Student: How does a nanobody grip a site that combines aromatic rings, exposed backbone and a cluster of acidic side chains? That is the problem posed by the transcriptional regulator MraZ from Chloroflexota.

The target sequence is: MYFFGTFEHSIDERGRLAIPARYRRAFVDGGVLRPSPDGALELYTQQSFDSEATRRLESGNGNRERSSRRTRRSFLHDAYSVELDKQGRILIPQILRENGSLENRCTLVGCGDYVEIWDPNLWENELTSIPQDE

The starting nanobody is: AVQLQASGGGFVQPGGSLRLSCAASGFTSGIHRAGWFRQAPGKEREFVSYIRWPRGRTYYEDSVKGRFTISRDNSKNTVYLQMNSLRAEDTATYYCAAEFRDEITGKFQPYWGQGTQVTVSS

Modelled complex:
Amino acid sequence: MYFFGTFEHSIDERGRLAIPARYRRAFVDGGVLRPSPDGALELYTQQSFDSEATRRLESGNGNRERSSRRTRRSFLHDAYSVELDKQGRILIPQILRENGSLENRCTLVGCGDYVEIWDPNLWENELTSIPQDE
Amino acid sequence: AVQLQASGGGFVQPGGSLRLSCAASGFTSGIHRAGWFRQAPGKEREFVSYIRWPRGRTYYEDSVKGRFTISRDNSKNTVYLQMNSLRAEDTATYYCAAEFRDEITGKFQPYWGQGTQVTVSS
């Protein structure tokens, strides 16, 4: 299962977001939401979340096992489990809606093995930002 | 209409390297990301990698991280996938895809290229 495509959807007054129909099969066993440093939310399947958490541990490299474990714990600490309801929607916790500046509309961006959920204005800035090299 | 032409597949021994190219032609204004997917016989198509405009942010499926590198050449409207340390399980038909944003409607539309075969003989 892979995520490709960009969709605009609404968040209802209870904080529920309909997942695009072709993505719903990936979330029948639930998913994981967390904030991104870019201001978006990241929506993972349980499998892709576990893989990403493991990757962050390994990127800490060799003899820095304690540093790698701390990185993984930080990644897991900000994570919230979600489930599809009968209408194919997930409830986005209020704290995550605030972190993502999400009100009543959002843009869902398929990113291969996970989905990004953006405030539409932040997404427009991402599309128009000039890359900055270091 | 946009057309995508994938090339660079072939036969290679395990541990070898290949470089795939995906050249876009036609009206390419509005393409904001492009990438690679693959499908082995009897399996579902899976994500490999993509790159996003304008910042060049890249994404990789876990099994290829550290071995595959996606890049782009805007002057040639071409996306590349450098595949190193190839393994038998990388054997598949590789497809390139791009997403176009219609500047009038704002809607995003995917385009798919033909596949190119990669065979890693064990």
């Amino acid at each position: 299962m892979y995520f490709f495509g960009t969709f605009e959807h609404s968040i209802d007054e209870r904080g529920r977001l309909a997942i695009p129909a072709r993505y719903r099969r990936a979330f029948v066993d639930g998913g994981v939401l967390r904030p991104s440093p870019d201001g978006a939310l990241e929506l993972y399947t349980q499998q892709s979340f576990d893989s990403e958490a493991t990757r962050r541990l390994e990127s800490g490299n060799g003899n820095r096992e304690r540093s790698s474990r701390r990185t993984r714990r930080s990644f897991l600490h900000d994570a919230y489990s979600v489930e599809l309801d009968k209408q194919g929607r997930i409830l986005i916790p209020q704290i995550l809606r605030e972190n993502g500046s999400l009100e009543n509309r959002c843009t869902l961006v398929g990113c291969g093995d996970y989905v990004e959920i953006w405030d539409p204005n932040l997404w427009e800035n991402e599309l128009t930002s000039i890359p900055q090299d270091e | 209409a946009v057309q995508l032409q994938a090339s660079g597949g072939g036969f290679v021994q395990p541990g070898g390297s290949l470089r795939l190219s995906c050249a876009a032609s036609g009206f390419t204004s509005g393409i904001h990301r492009a990438g690679w997917f693959r499908q082995a016989p009897g399996k579902e198509r899976e994500f490999v990698s993509y790159i996003r405009w304008p910042r060049g942010r890249t994404y990789y499926e876990d099994s290829v991280k550290g071995r595959f590198t996606i890049s782009r050449d805007n002057s040639k409207n071409t996306v590349y996938l450098q595949m190193n340390s190839l393994r038998a399980e990388d054997t598949a038909t590789y497809y390139c895809a791009a997403e176009f944003r219609d500047e009038i409607t704002g809607k995003f539309q995917p385009y798919w290229g033909q596949g190119t075969q990669v065979t890693v003989s064990s």

Tutor: It needs nonpolar surface, hydrogen-bond partners and positive charge, each in its place. All structures and outcomes here are computed, and only experiments could confirm them. Numbering runs sequentially along each chain, with no antibody scheme.

Initially, binder Phe37, Arg45 and Trp112 surround target Tyr2, while binder Arg33, Phe37 and Ala97 meet target Phe4. The arginines of the binder's CDR2 loop face target Asp38, Glu116 and Glu126. Each round is compared with the parent sequence, meaning the best design so far.

Student: What does E99N in CDR3 do?

Tutor: The calculation strongly disfavors it. Binder Glu99 rests against target Gly5 and hydrogen-bonds to both the backbone and side chain of Thr6. Asparagine is shorter and neutral, so it may fail to keep those bonds, but the variant has no reliable pose to inspect.

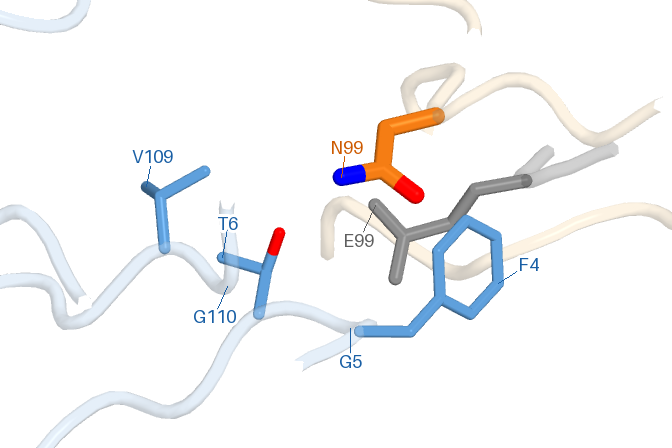
E99N is shown with the old side chain in gray, the new one in orange, and target residues including Phe4, Gly5 and Thr6 in blue. The close-ups each come from a single predicted structure, whose polar contacts are dashed; the description keeps to bonds found in a majority of the models.

Student: And E99S?

Tutor: It is also strongly disfavored, again without a dependable pose. Serine can hydrogen-bond but is shorter still. Together, these rounds suggest that engaging target Thr6 takes glutamate's reach, its carboxylate, or both.

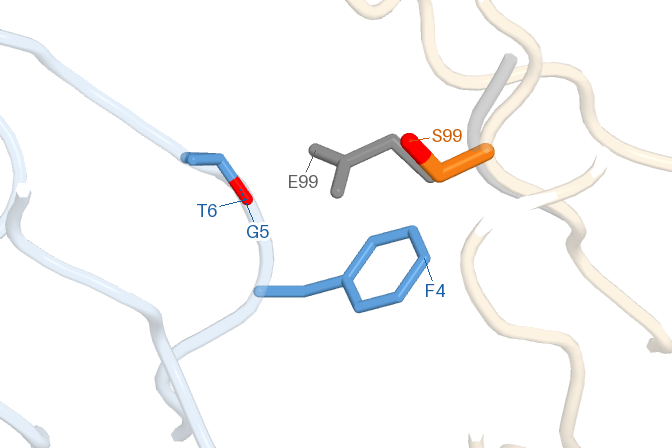
E99S is laid onto the parent's pose beside target Phe4, Gly5 and Thr6.

Student: How does R55Y in CDR2 fare?

Tutor: It is disfavored. Binder Arg55 forms a salt bridge with target Glu126 and touches Pro131, whereas tyrosine lies along target Thr128 through Pro131. Binder Arg57 picks up Glu126, but binder Arg52 and Tyr59 lose their bonds to target Glu116. The added surface apparently does not repay the disturbed polar network.

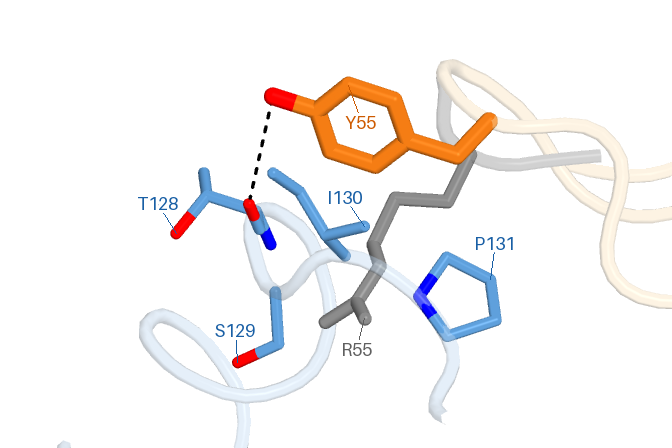
R55Y is shown beside target Thr128 through Pro131, with the old binder laid onto the new pose.

Student: What about R55F?

Tutor: This substitution is strongly disfavored, and its placement is too uncertain to describe. Neither aromatic replacement can form a salt bridge with target Glu126, which suggests that positive charge matters here.

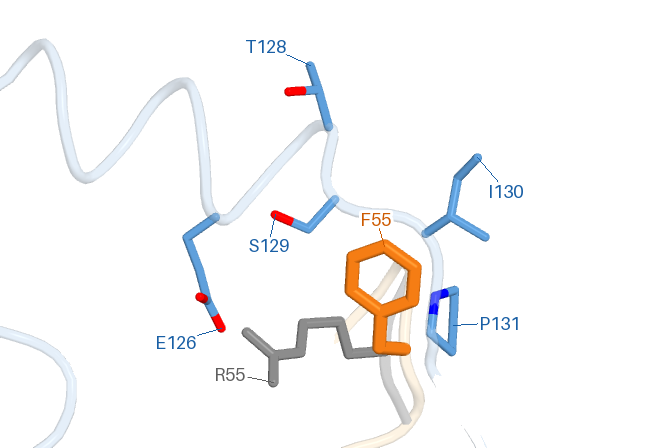
R55F is laid onto the parent's pose near target Glu126, Ser129 and Pro131.

Student: What happens with P54S+R101W?

Tutor: The calculation strongly disfavors the pair. Binder Pro54 sits against target Leu127 and Ser129, while binder Arg101 pairs with target Glu124 and touches Leu127. Serine may loosen CDR2, and tryptophan trades charge for bulk in CDR3. No trustworthy pose emerges, and neither substitution can be blamed alone.

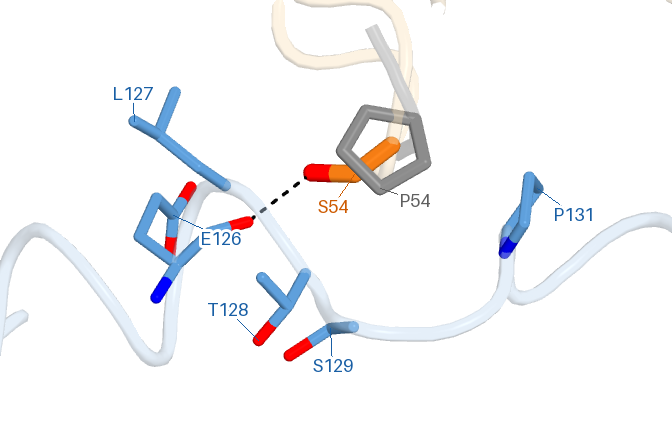
P54S, from this pair, is shown near target Leu127, Ser129 and Pro131.

Student: And P110I in CDR3?

Tutor: It is favored and enters the parent sequence. Binder Pro110 only grazes target Phe4, whereas isoleucine settles against it. Binder Tyr50 also gains contact with Phe4, while Ala97 loses it. A branched hydrocarbon plausibly covers this aromatic residue better than compact proline does.

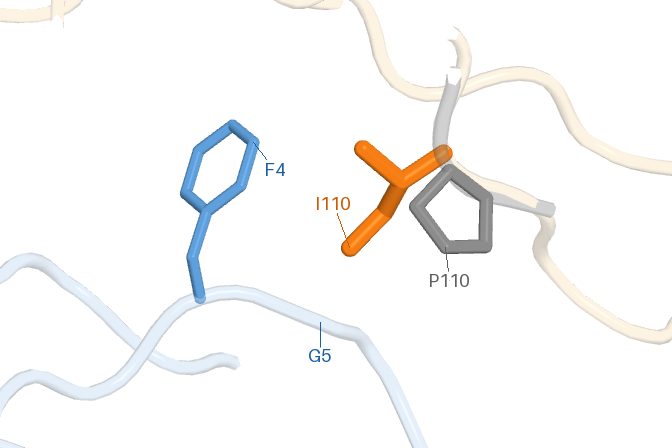
P110I is shown beside target Phe4 and Gly5.

Student: What does A34M in CDR1 do?

Tutor: It is strongly disfavored. Neither alanine nor methionine keeps a consistent contact with the target, so the contacts do not explain this. The larger side chain might disturb the nanobody's own packing.

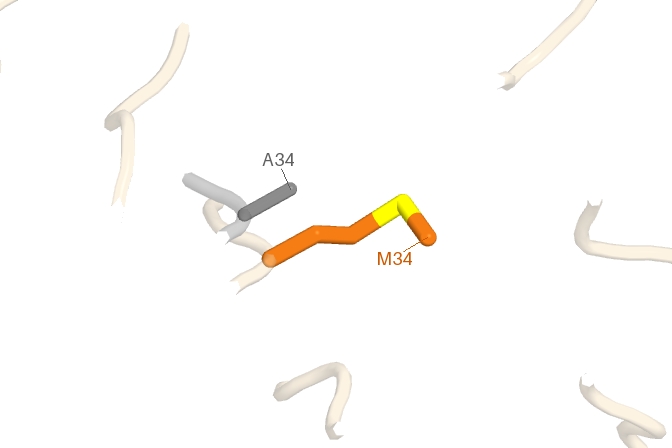
A34M is shown with no target residue close enough to draw.

Student: How about R33D, next door?

Tutor: The calculation strongly disfavors it in this parent. Binder Arg33 leans on target Phe4 and hydrogen-bonds to Thr6 and the backbones of Gly5 and Gly110. Aspartate's short, negative side chain cannot donate such bonds. That may be the cost in this setting, though the variant cannot be placed reliably.

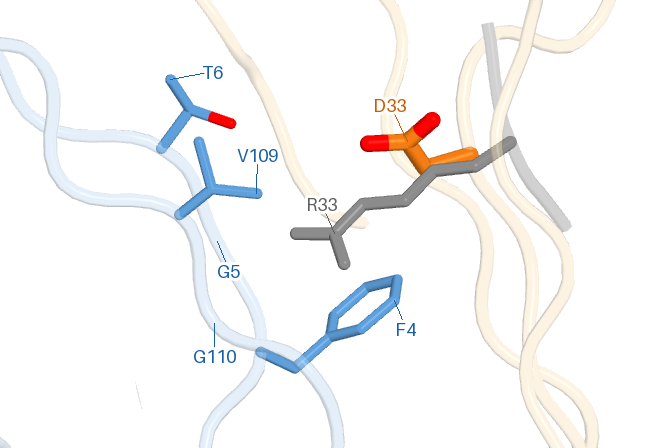
R33D is shown with target Phe4, Gly5, Thr6 and Gly110.

Student: What comes of R52Y+R57N?

Tutor: Together they are strongly disfavored. Binder Arg52 pairs with target Glu116 and lies against Trp123, while binder Arg57 bridges target Asp38 and Glu116. Removing both charges probably leaves the acidic patch poorly matched, but there is no credible pose, and the two effects cannot be separated.

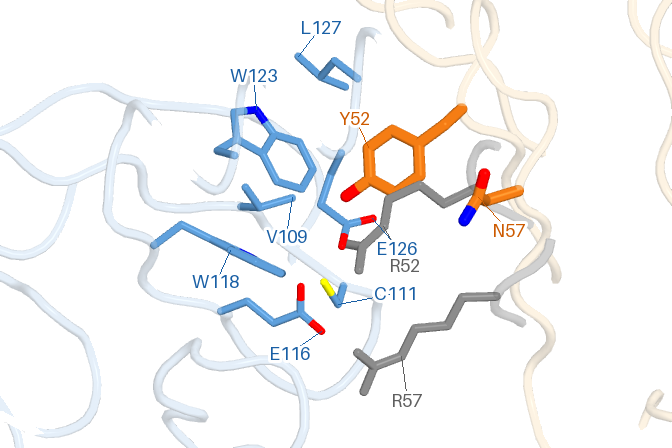
R52Y+R57N is shown near target Glu116, Trp123 and Glu126.

Student: And Y59R, also in CDR2?

Tutor: The calculation favors it, so it joins P110I in the parent sequence. Binder Tyr59 touches target Cys111 and Tyr114 and hydrogen-bonds to Glu116. Arginine keeps the Tyr114 contact and forms salt bridges with target Glu52 and Asp113, which seem to outweigh its closeness to the positive target Arg55. Elsewhere, binder Glu44 gains a salt bridge with target Arg25, and binder Asp62 no longer sits near the like charge of target Asp113.

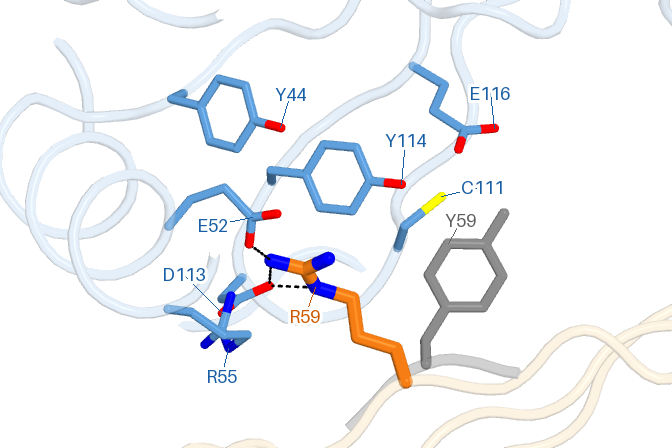
Y59R is shown among target Glu52, Arg55, Asp113, Tyr114 and Glu116.

Student: What is the result of A34F?

Tutor: It is strongly disfavored. Binder Ala34 now just brushes target Phe4, and the phenylalanine variant yields no reliable pose. As with methionine, crowding within the binder is a possible cause.

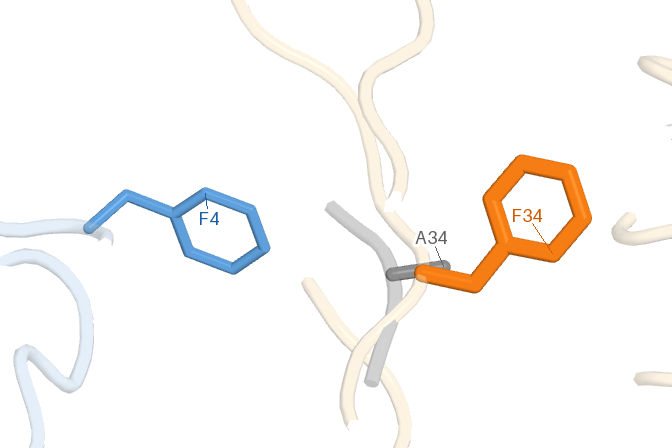
A34F is laid onto the parent's pose near target Phe4.

Student: What about A34V+A98V?

Tutor: That pair is strongly disfavored too. Both binder alanines skim target Phe4, and neither valine holds a target contact. Despite some new contacts elsewhere, binder Arg33 loses its hydrogen bonds to target Gly5 and Thr6, and binder Pro54 leaves target Ser129. Extra bulk may displace neighboring residues, although this round cannot say which valine matters.

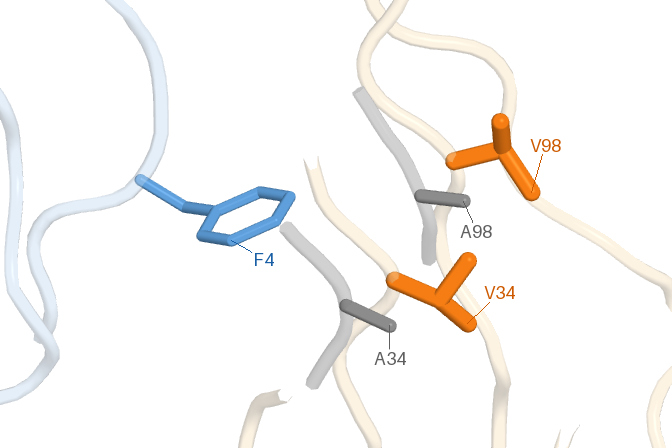
A34V+A98V is shown with target Phe4.

Student: How does R33D+F108Y fare?

Tutor: It is favored, and both substitutions pass into the parent sequence. Binder Asp33 still touches target Phe4 but gives up arginine's hydrogen bonds. In CDR3, Tyr108 keeps phenylalanine's contact with target Thr6 and exchanges the Leu127 contact for a hydrogen bond to Trp123. Binder Arg52 and Glu99 also gain packing against target Glu126 and Thr6, respectively.

R33D alone is strongly disfavored in the earlier parent, so its effect appears to depend on context. The new tyrosine hydroxyl may compensate, but F108Y is not tested alone, and this parent also carries Arg59.

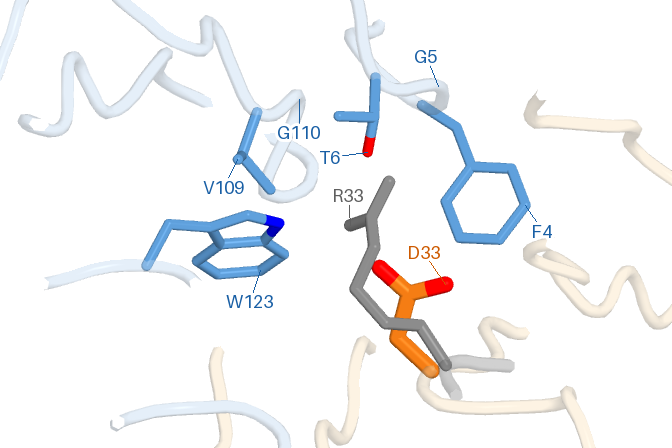
R33D, from this pair, is shown near target Phe4, Thr6, Gly110 and Trp123.

Student: What does D33K+Y50S do?

Tutor: The calculation strongly disfavors it. Binder Asp33 and Tyr50 both touch target Phe4, and Tyr50 also meets target Cys111. Serine removes an aromatic surface, and lysine may fit poorly despite sharing the original arginine's charge. Without a dependable pose, either explanation remains open.

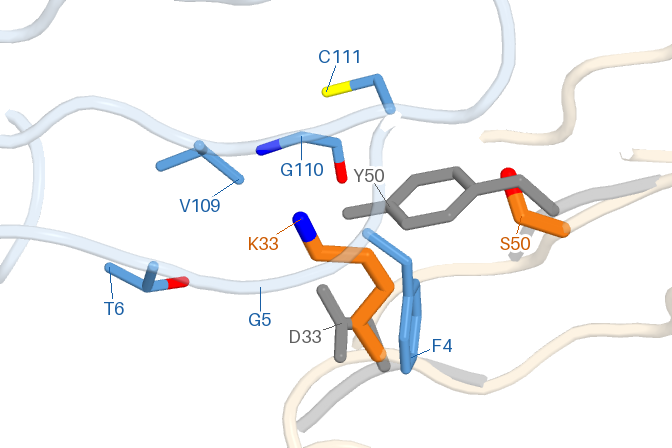
D33K+Y50S is laid onto the parent's pose near target Phe4, Thr6 and Cys111.

Student: And R59Y+I110T?

Tutor: This combination is disfavored. Binder Tyr59 contacts target Cys111 and hydrogen-bonds to Tyr114 and Glu116, but the salt bridges to Glu52 and Asp113 disappear. Binder Thr110 keeps target Phe4 and loses Gly5. The result fits the earlier preferences for charge at 59 and hydrocarbon at 110, without showing how the cost divides.

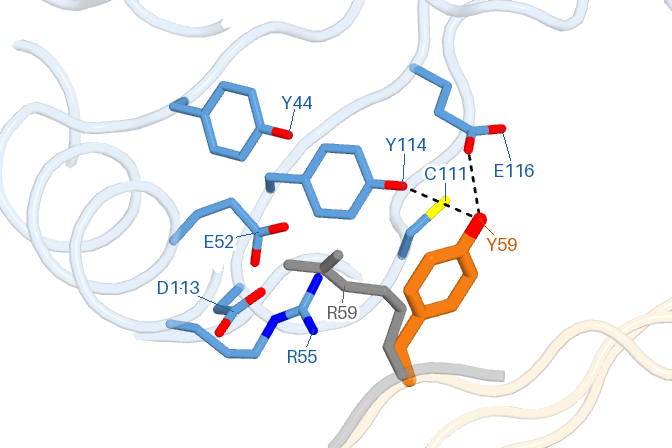
R59Y, from this pair, is shown among target Glu52, Asp113, Tyr114 and Glu116.

Student: What happens with R52K?

Tutor: It is strongly disfavored. Binder Arg52 bridges target Glu116 and Glu126 while resting against Trp123. Lysine retains the Glu116 bridge and touches target Cys111, but loses Glu126 and Trp123. Charge alone seems insufficient, probably because arginine's broad, flat guanidinium group can span acids and lie against a ring.

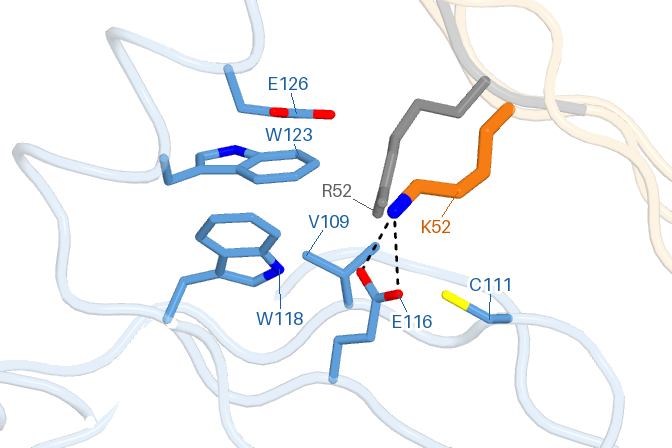
R52K is shown with target Cys111, Glu116, Trp123 and Glu126.

Student: How about P54N?

Tutor: The calculation is essentially indifferent, so the parent sequence keeps proline. Binder Pro54 nestles against target Leu127 and Ser129. Asparagine hydrogen-bonds to their backbones, touches Ser129 and Pro131, and makes a main-chain bond with target Gln132. Those bonds may merely offset the cost of shedding water and losing proline's rigidity.

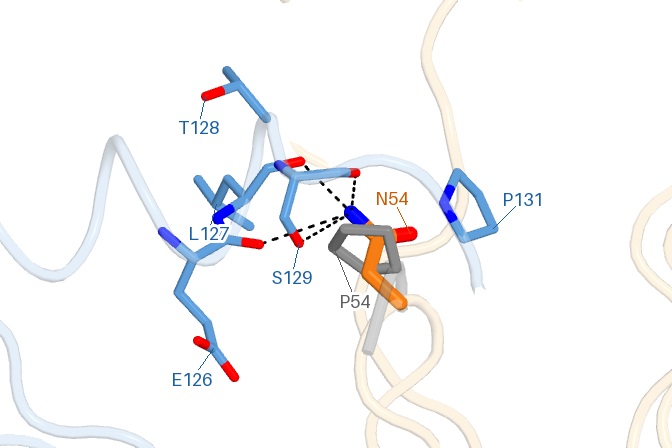
P54N is shown beside target Leu127, Ser129 and Pro131.

Student: Which design comes out best overall?

Tutor: The one carrying R33D+Y59R+F108Y+P110I. It is strongly favored over the start, and its interface is predicted with confidence.

Its sequence is: AVQLQASGGGFVQPGGSLRLSCAASGFTSGIHDAGWFRQAPGKEREFVSYIRWPRGRTRYEDSVKGRFTISRDNSKNTVYLQMNSLRAEDTATYYCAAEFRDEITGKYQIYWGQGTQVTVSS

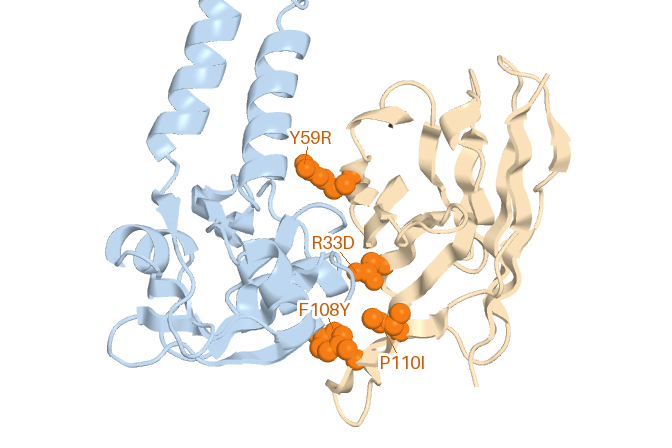
The final complex is shown with the target in pale blue, the binder in pale orange, and the side chains of R33D+Y59R+F108Y+P110I as orange spheres.

Student: So what does this target want from a binder?

Tutor: The predictions favor arginines facing its acids: binder Arg52 toward target Glu116 and Glu126, binder Arg55 toward Glu126, and binder Arg59 toward Glu52 and Asp113. Binder Arg57 and Arg101 add salt bridges, though they are only tested in pairs of substitutions.

Around target Tyr2 and Phe4, the favored design supplies nonpolar cover from binder Ile110, Phe37, Tyr50 and Trp112. Target Thr6 is best served by the long carboxylate of binder Glu99. Binder Tyr108, hydrogen-bonded to target Trp123, is favored together with Asp33 when Arg59 is present, and binder position 54 accepts proline or asparagine.

The predictions argue against enlarging binder Ala34, replacing Glu99 with a short neutral residue, putting aromatics at 55, treating lysine as equivalent to Arg52, or adopting Asp33 without its accompanying substitutions.